Designing a minibinder against a stress-response A/B barrel protein

How do you grip a surface that mixes oil and water? On the target, a stress-response A/B barrel domain-containing protein from a Phycisphaeraceae bacterium, the site is a helical face where small nonpolar side chains sit among hydroxyls, an amide and a charged arginine. A binder has to cover the greasy parts without stranding the polar ones.

Here is the target: MSRSRIMEQVYAFYRLKDGADRDAFLTHMERVDAPAMRTQPGVERFNVYLVEDVPLGQFTYDVVEDIVVDRFETWDRICKAPEHQTYVAQWKQFADADSLVFVRTRGAGS

And here is the starting binder, 85 residues long: MSREEAIKKAKEIVEKAYKKAEKTDDKEEILNLVFGPFLEVGELLDKNGLTEEADRVFARMREMLKSGGSPEAYKAAIEEIRSLR

This is the structural model for those sequences.
């Protein structure tokens, strides 16, 4: 029996299309997309944030996704799954898909 | 608006979307025609205090996307809205 689980922290960054309905995007992510992602085996956390302001420095993305999975291969599998592609298609109605960046991170320790 | 007004509006939105969708057999085209209207219905119900109804609509939207826009799934979503009281 495993005593602890090492979780993988991934972030997604992307821009929304010019003229995208930001309120509709948030509703879609909050009520449709993110809940579906949270039901996937191995997904511990999936939160979506719309960038309101950049008070210090430069940050050119509109959206940050906070993703925690049991292993990175889980996230990679979900992204490639045929059943996920209809979600991607609806997400593309709002998001600039070419701007999408995933970063895999390692914590400074806990 | 009132509960009755919100439900009437929701039904009008979905019937307009269904009328367009029934003209094609292409699943992708159907999804593109109905998804926006379903999202609008969910928002309308939610902002008018019909939270449980909105939750059911959003759940149907998740099933519709999961199924790839199957006829059974999108018709179930339509019937969810048609049955509001």
């Amino acid at each position: 029996m495993s005593r602890s689980r090492i979780m993988e922290q991934v972030y997604a960054f992307y821009r929304l299309k010019d003229g995208a309905d930001r309120d509709a995007f948030l509703t879609h992510m909050e009520r449709v997309d993110a809940p579906a992602m949270r039901t996937q085996p191995g997904v511990e956390r999936f939160n979506v944030y719309l960038v309101e302001d950049v008070p210090l420095g430069q940050f050119t993305y509109d959206v940050v996704e906070d993703i925690v999975v049991d292993r990175f291969e889980t996230w990679d599998r979900i992204c490639k799954a045929p059943e996920h592609q209809t979600y991607v298609a609806q997400w593309k109605q709002f998001a600039d898909a070419d701007s999408l960046v995933f970063v895999r991170t390692r914590g400074a320790g806990s | 608006m009132s509960r009755e007004e919100a439900i009437k509006k929701a039904k009008e939105i979905v019937e307009k979307a269904y009328k367009k969708a029934e003209k094609t057999d292409d699943k992708e085209e159907i999804l593109n025609l109905v998804f926006g209207p379903f999202l609008e219905v969910g928002e309308l119900l939610d902002k008018n205090g019909l939270t449980e109804e909105a939750d059911r609509v959003f759940a149907r939207m998740r099933e519709m996307l999961k199924s790839g826009g199957s006829p059974e799934a999108y018709k179930a979503a339509i019937e969810e809205i048609r049955s509001l009281r």

Nothing here is measured in a lab; structures and outcomes alike are computed predictions.

The binder docks through its second and third helices. Its Leu39 and Glu43 lie near the target's Thr27, while its Asp46 and Asp55 form salt bridges with the target's Arg31. Its Phe35, Phe58, Met61 and Arg62 gather around the target's Arg31 and Val32, and its Leu31 and Leu65 reach the target's Thr86. At each step, a script edits the binder, and we compare the result with the baseline, the best design so far.

Step 1. We take p.Glu43Leu with p.Phe58Trp, and the prediction is strongly unfavorable. In the baseline, Glu43 on helix 2 hydrogen-bonds to the target's Thr27, and Phe58 on helix 3 rests against the target's Thr27 and Arg31. The variant cannot be placed reliably, so we have no new contacts to read. Losing a polar partner or crowding in a larger ring could each be responsible.

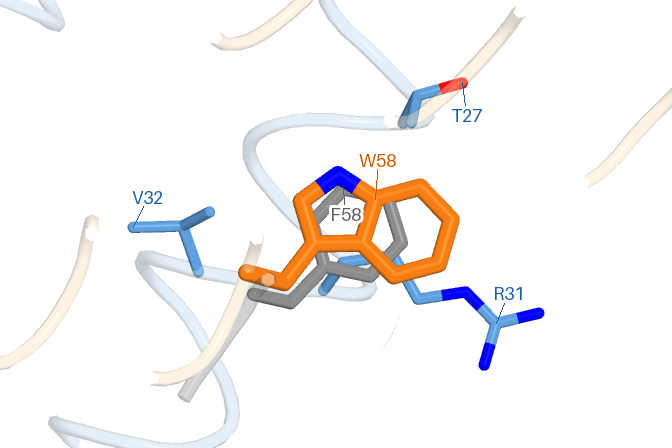
A close-up of p.Phe58Trp by target Thr27, Arg31 and Val32, with the old side chain gray, the new one orange and target residues blue. Each close-up shows one of several predicted models, with close polar atoms joined by dashes; only those that persist from model to model count as bonds in the text.

Step 2. The p.Glu43Trp variant is predicted to associate with the target far less readily than the baseline. Again no trustworthy arrangement emerges, and this time a single edit is responsible. A broad, rigid indole probably fits poorly where the slender glutamate lies against the target's Thr27.

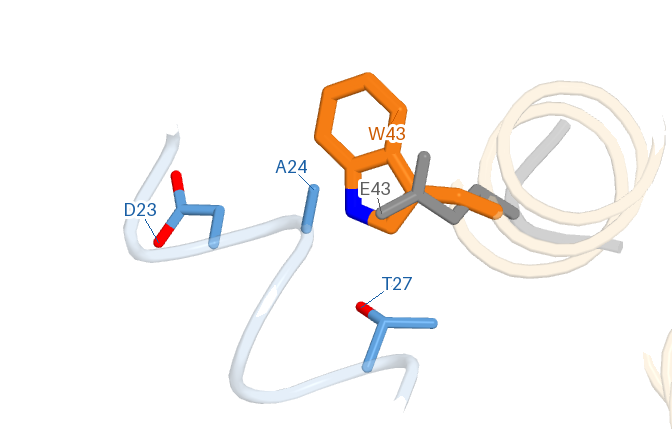
A close-up of p.Glu43Trp near target Asp23, Ala24 and Thr27.

Step 3. What happens with p.Ile30Val and p.Glu43Gln? Predicted binding goes up. Gln43 keeps both the hydrogen bond and the packing against the target's Thr27, and binder position 30, on helix 2, has no lasting contact before or after. Shedding a negative charge near the target's Asp23 may help, but the edits arrive together and the contacts don't explain the gain. Both enter the baseline.

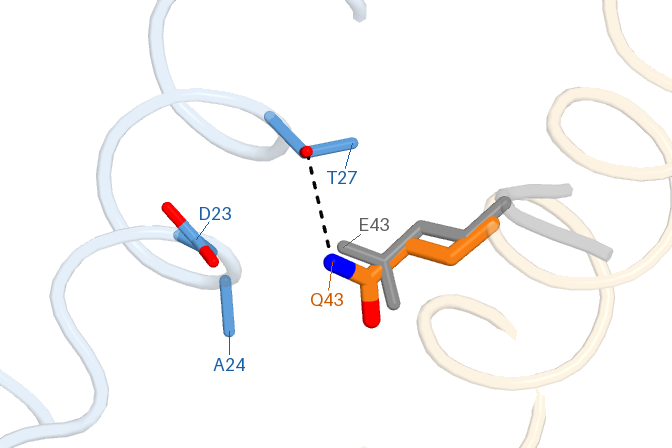
A close-up of p.Glu43Gln with target Asp23, Ala24 and Thr27.

Step 4. When p.Gln43Glu and p.Arg62Ala are introduced, modelled binding declines sharply. Glu43 meets the target's Thr27 just as glutamine does. The visible loss is on helix 3, where Arg62 hydrogen-bonds to the backbone of the target's Arg31 and lies across its Val32 and Pro35. Alanine keeps only a main-chain bond to the target's Tyr87. That is a likely cost, though the returning glutamate may contribute.

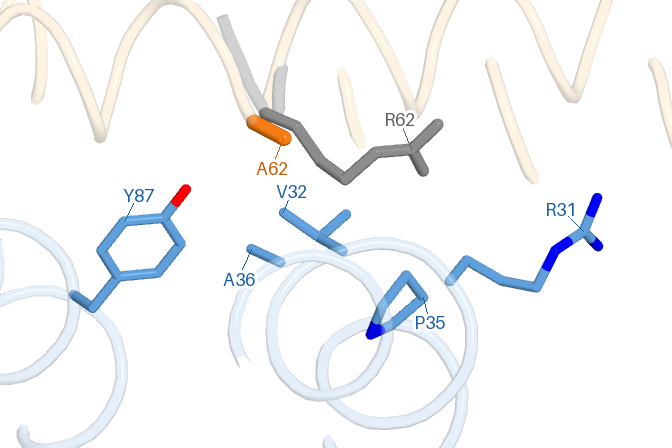
A close-up of p.Arg62Ala among target Arg31, Val32, Pro35, Ala36 and Tyr87.

Step 5. Here we examine p.Leu31Ile with p.Met61Leu, and expected binding is diminished. Leu31, on helix 2, sits against the target's Thr86, whereas isoleucine only grazes that residue and the target's Gln90. Leu61, on helix 3, still meets the target's Val32, but the binder's Phe35 loses touch with it. Both edits preserve hydrophobicity, which suggests that shape matters. We keep the baseline.

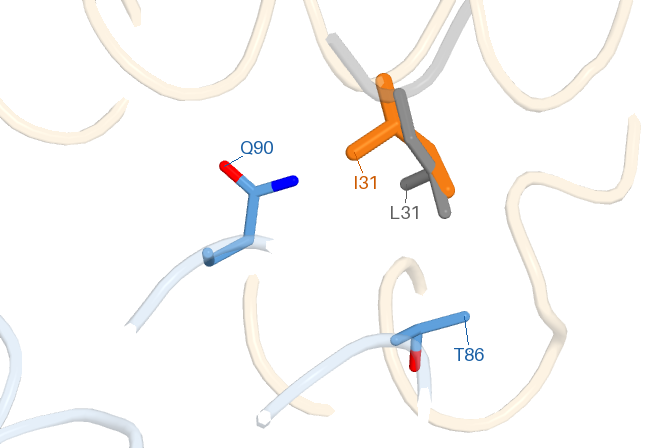
A close-up of p.Leu31Ile beside target Thr86 and Gln90.

Step 6. Next comes p.Asn32Gln, with essentially no predicted effect. Asn32, on helix 2, hydrogen-bonds to the target's Gln90, and the longer amide finds no stable partner. That bond seems to be worth little, perhaps because water serves these groups about as well. Asparagine stays.

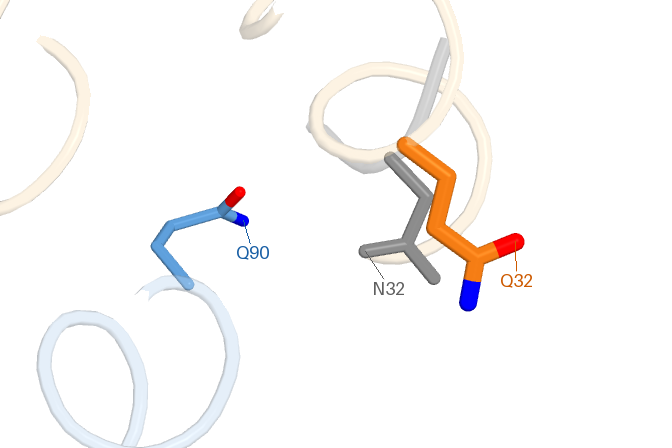
A close-up of p.Asn32Gln and target Gln90.

Step 7. The variant carrying p.Phe35Ala and p.Asp46Asn is predicted to associate less readily than the baseline. Both edits are on helix 2. The Phe35 ring spans the target's His28, Val32 and Gln90, and alanine reaches only Gln90. Meanwhile, neutral Asn46 merely brushes the target's Arg31, where aspartate makes a salt bridge. Packing and charge pairing go together, so we cannot divide the cost.

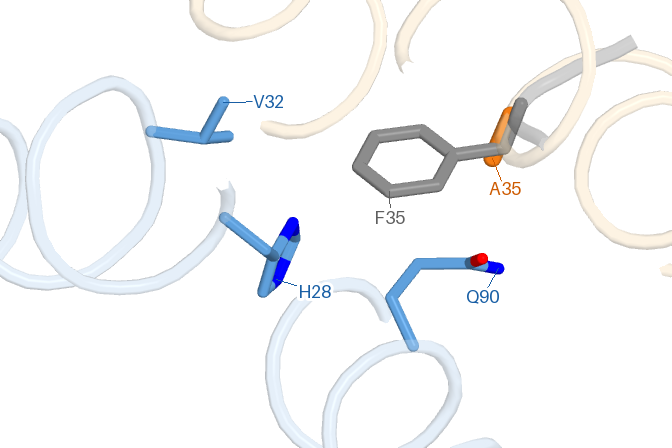
A close-up of p.Phe35Ala facing target His28, Val32 and Gln90.

Step 8. With p.Ala54Gly and p.Phe58Ile, both on helix 3, computed binding goes down steeply. Ala54 only skims the target's Arg31, while Phe58 presses on its Thr27 and Arg31, and the variant yields no dependable complex. Glycine tends to loosen a helix, and isoleucine lacks the flat face that a ring offers an arginine. Either could matter.

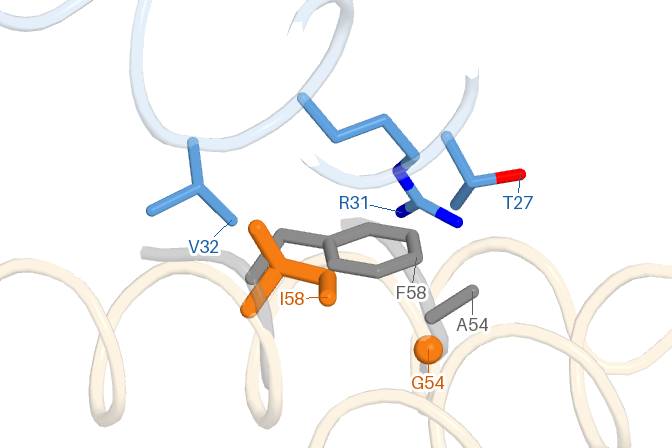
A close-up of p.Phe58Ile and p.Ala54Gly near target Thr27, Arg31 and Val32.

Step 9. When p.Leu39Tyr is introduced, predicted binding declines heavily. Leu39, on helix 2, nestles against the target's Ala24, Thr27 and His28. With tyrosine the docking becomes uncertain. My inference is that this spot fits a compact aliphatic group and has no room for a long, hydroxyl-tipped ring.

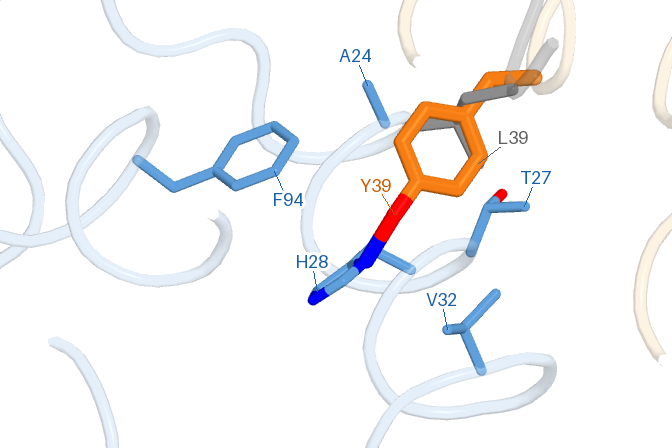
A close-up of p.Leu39Tyr amid target Ala24, Thr27, His28, Val32 and Phe94.

Step 10. Now consider p.Leu31Tyr with p.Leu65Phe: modelled binding is diminished. Tyr31 keeps the target's Thr86 and adds its Gln90. On helix 3, Phe65 retains the target's Tyr87 and Gln90 and gains its His28 and Val32, but gives up leucine's packing and main-chain bond at Thr86. The binder's Arg62 also loses its bond to the target's Tyr87. The bigger rings may reach new partners at the expense of the existing fit.

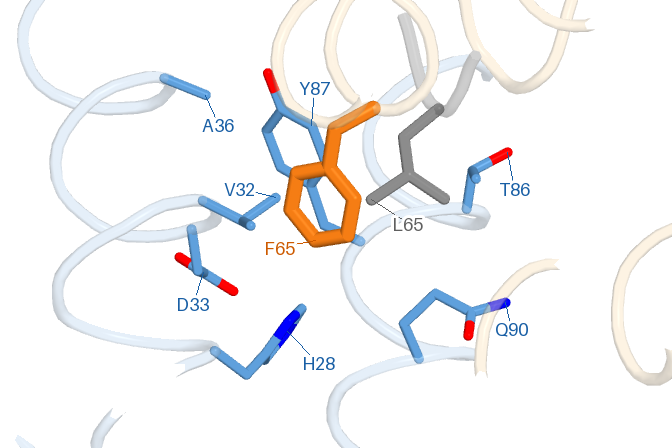
A close-up of p.Leu65Phe with target His28, Val32, Asp33, Ala36, Thr86, Tyr87 and Gln90.

Step 11. For p.Leu31His with p.Arg62Leu, the prediction is unfavorable. His31 still leans on the target's Thr86. Leu62 covers the target's Pro35 and Ala36, but leaves its Val32 and makes neither of the hydrogen bonds seen with arginine. Nonpolar packing alone may be insufficient here, although the histidine could share the blame.

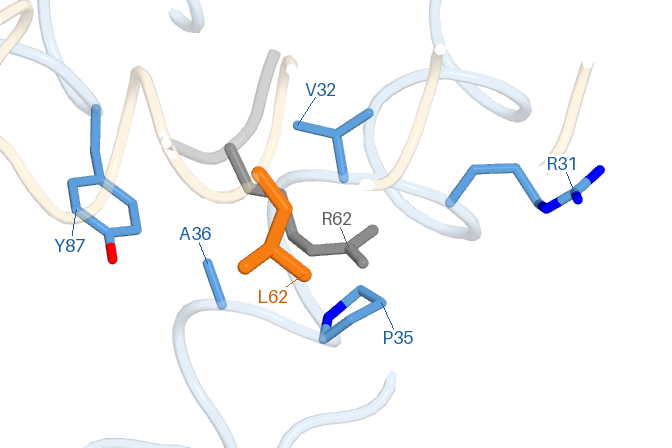
A close-up of p.Arg62Leu near target Arg31, Val32, Pro35, Ala36 and Tyr87.

Step 12. The p.Leu31Asp and p.Phe35Glu variant is expected to associate about as readily as the baseline. Asp31 trades packing on the target's Thr86 for a main-chain bond to its Gln90. Glu35 leaves the target's Val32, stays against its Gln90 and hydrogen-bonds to its His28. The binder's Leu65 picks up the target's Val32, and main-chain bonds rearrange nearby. Polar contacts apparently can stand in for these two hydrophobes, but the baseline is unchanged.

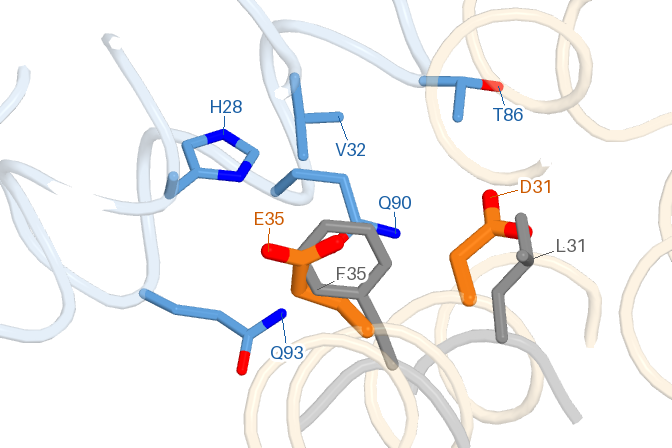
A close-up of p.Phe35Glu and p.Leu31Asp with target His28, Val32, Thr86, Gln90 and Gln93.

Step 13. What happens with p.Arg62Ala and p.Glu63Thr is that predicted binding goes far down. Ala62 again gives up the target's Arg31 backbone, Val32 and Pro35. Its neighbor at binder position 63 makes no persistent contact either way. Two large losses now share this alanine, which makes it the leading suspect, although threonine is also a poorer helix former than glutamate.

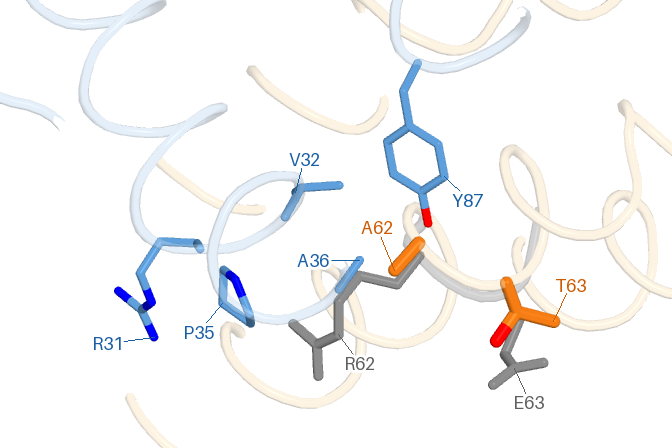
A close-up of p.Arg62Ala and p.Glu63Thr by target Arg31, Val32, Pro35, Ala36 and Tyr87.

Step 14. When p.Leu39Tyr and p.Asp46Met are introduced together, computed binding declines severely. The edits remove both the leucine against the target's Ala24, Thr27 and His28 and a salt bridge to its Arg31, and no convincing complex remains. Since the tyrosine does comparable damage alone, we learn little about the methionine.

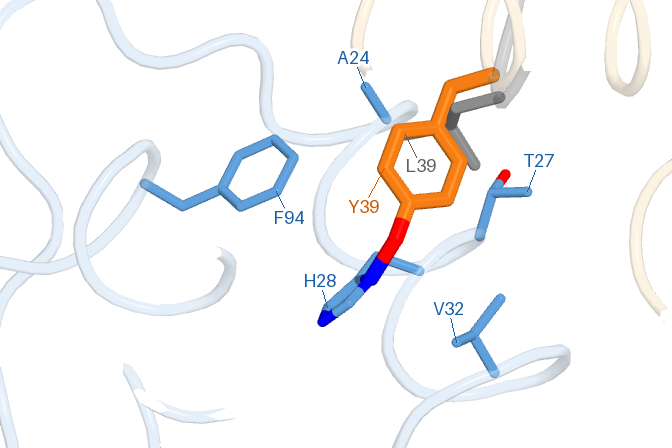
A close-up of p.Leu39Tyr beside target Ala24, Thr27, His28, Val32 and Phe94.

Step 15. Here we look at p.Arg62Asn, and predicted binding is largely unaffected. In place of arginine's bond to the target's Arg31 backbone, asparagine bonds to the Val32 backbone. It also hydrogen-bonds to the target's Tyr87 and nestles against both Val32 and Tyr87. So the positive charge looks dispensable. What arginine and asparagine share, and alanine and leucine lack, is a side chain that donates hydrogen bonds. We keep Arg62.

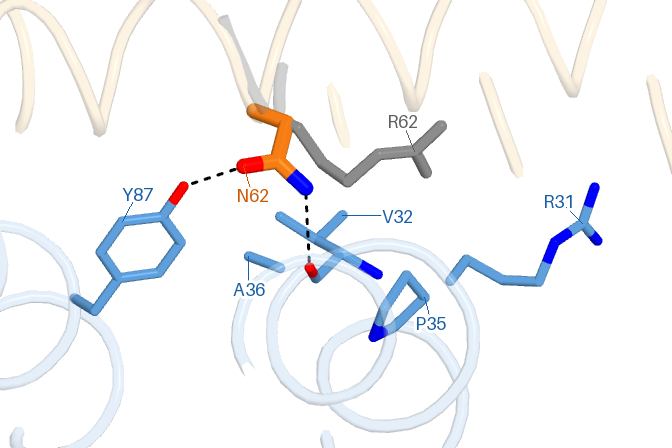
A close-up of p.Arg62Asn among target Arg31, Val32, Pro35, Ala36 and Tyr87.

Step 16. We take p.Gly42Ala with p.Gln43Met, and the prediction is favorable. Met43 gives up the hydrogen bond to the target's Thr27, but lies against both that residue and its Ala24, a good match for a flexible, nonpolar chain. Binder position 42 has no regular contact before or after, though alanine may steady helix 2. A few packing contacts lapse elsewhere, and neither edit can take sole credit. Both join the baseline.

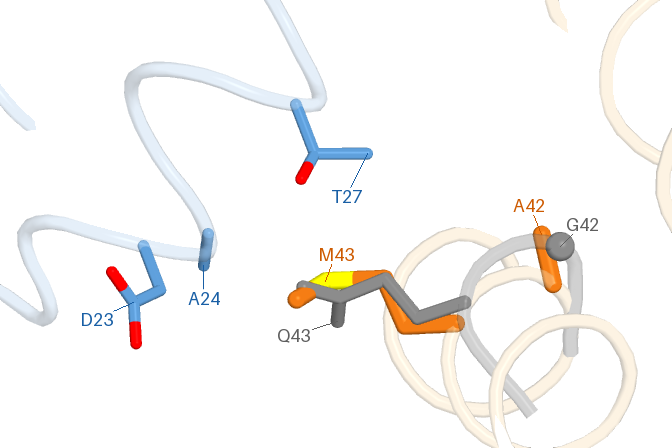
A close-up of p.Gln43Met and p.Gly42Ala near target Asp23, Ala24 and Thr27.

Step 17. The variant with p.Met61Asp and p.Leu65Ala is predicted to associate much less readily than the baseline. Asp61 stays against the target's Val32 and gains a hydrogen bond to its Gln90. Ala65 keeps the main-chain bond to the target's Thr86 and touches its Tyr87, but no longer covers Thr86 or Gln90. Contacts along binder helix 2 shift too. Placing a charge beside a valine while shrinking a neighboring hydrophobe plausibly costs more than the new bonds repay.

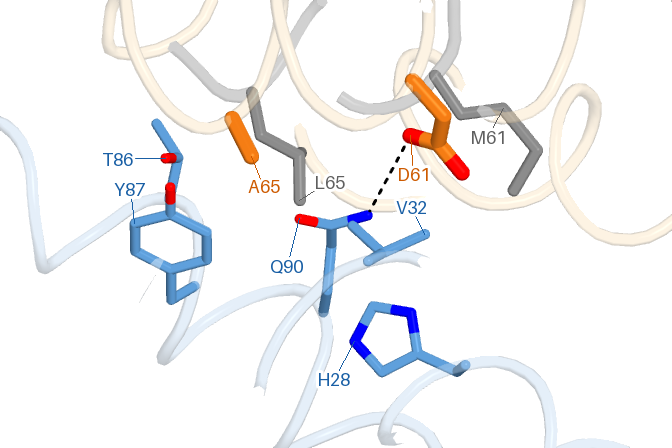
A close-up of p.Leu65Ala and p.Met61Asp with target His28, Val32, Thr86, Tyr87 and Gln90.

Step 18. With p.Lys66Leu, modelled binding goes up. Lys66, on helix 3, hardly reaches the target's Tyr87, whereas leucine settles on its Ala36. The binder's Arg62 gains packing on the target's Pro35 and Ala36, and Phe58 on the target's Val32, although Leu65 loses its bond to the target's Thr86 and its contact with Gln90. This single edit probably works by extending nonpolar cover over a small greasy patch. It enters the baseline.

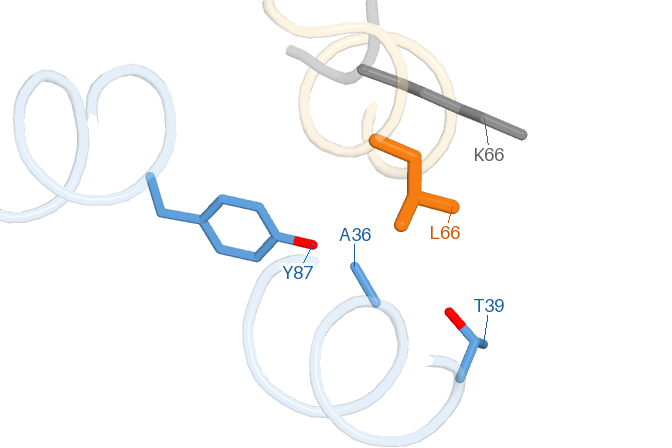
A close-up of p.Lys66Leu by target Ala36, Thr39 and Tyr87.

Step 19. When p.Phe58Tyr is introduced, expected binding holds steady. The ring still rests on the target's Thr27 and Arg31, though contact with its Val32 lapses. Set beside the tryptophan and isoleucine variants, each complicated by a second edit, this suggests that a six-membered aromatic ring suits the position. Phenylalanine stays.

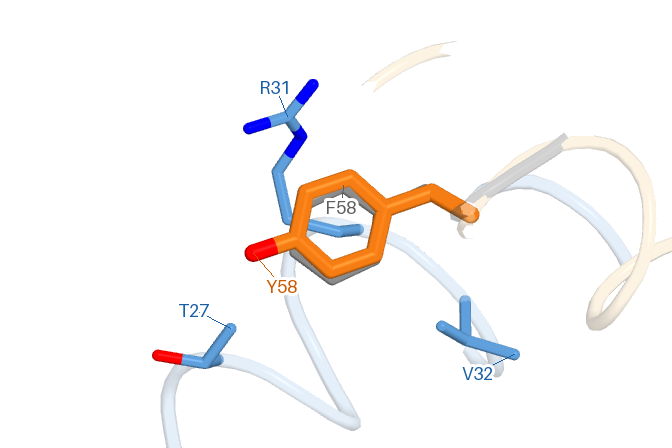
A close-up of p.Phe58Tyr against target Thr27, Arg31 and Val32.

The best design overall is the one from step 18: MSREEAIKKAKEIVEKAYKKAEKTDDKEEVLNLVFGPFLEVAMLLDKNGLTEEADRVFARMREMLLSGGSPEAYKAAIEEIRSLR

It differs from the start by p.Ile30Val, p.Gly42Ala, p.Glu43Met and p.Lys66Leu. Its modelled interface is confident, and it is predicted to bind far better than the starting design.

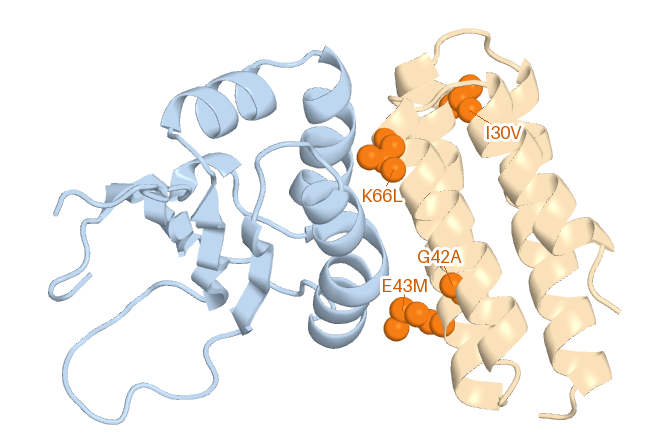
The whole final complex, with the target pale blue, the binder pale orange and the side chains that differ from the start as orange spheres.

So what does this target want? Around its Ala24, Thr27 and His28, the predictions favor leucine at binder position 39 and a flexible, unbranched side chain at 43, with methionine in the best design. At the target's Arg31, they favor phenylalanine or tyrosine at binder position 58, alongside the salt bridges from the binder's Asp46 and Asp55, whose separate worth is untested.

Across the target's Val32, Pro35, Ala36 and Tyr87, the predictions favor a hydrogen-bond donor at binder position 62, either arginine or asparagine, surrounded by the nonpolar Met61, Leu65 and Leu66. The side facing the target's Gln90 seems more forgiving: binder position 32 can lose its hydrogen bond, and 31 and 35 can turn acidic together.

The clearest things to avoid, by these predictions, are tyrosine at binder position 39 and tryptophan at 43. With less certainty, since they come from paired edits, the predictions also argue against stripping the side chain at 62, combining a charge at 61 with a small residue at 65, and removing the ring at 35 along with the charge at 46.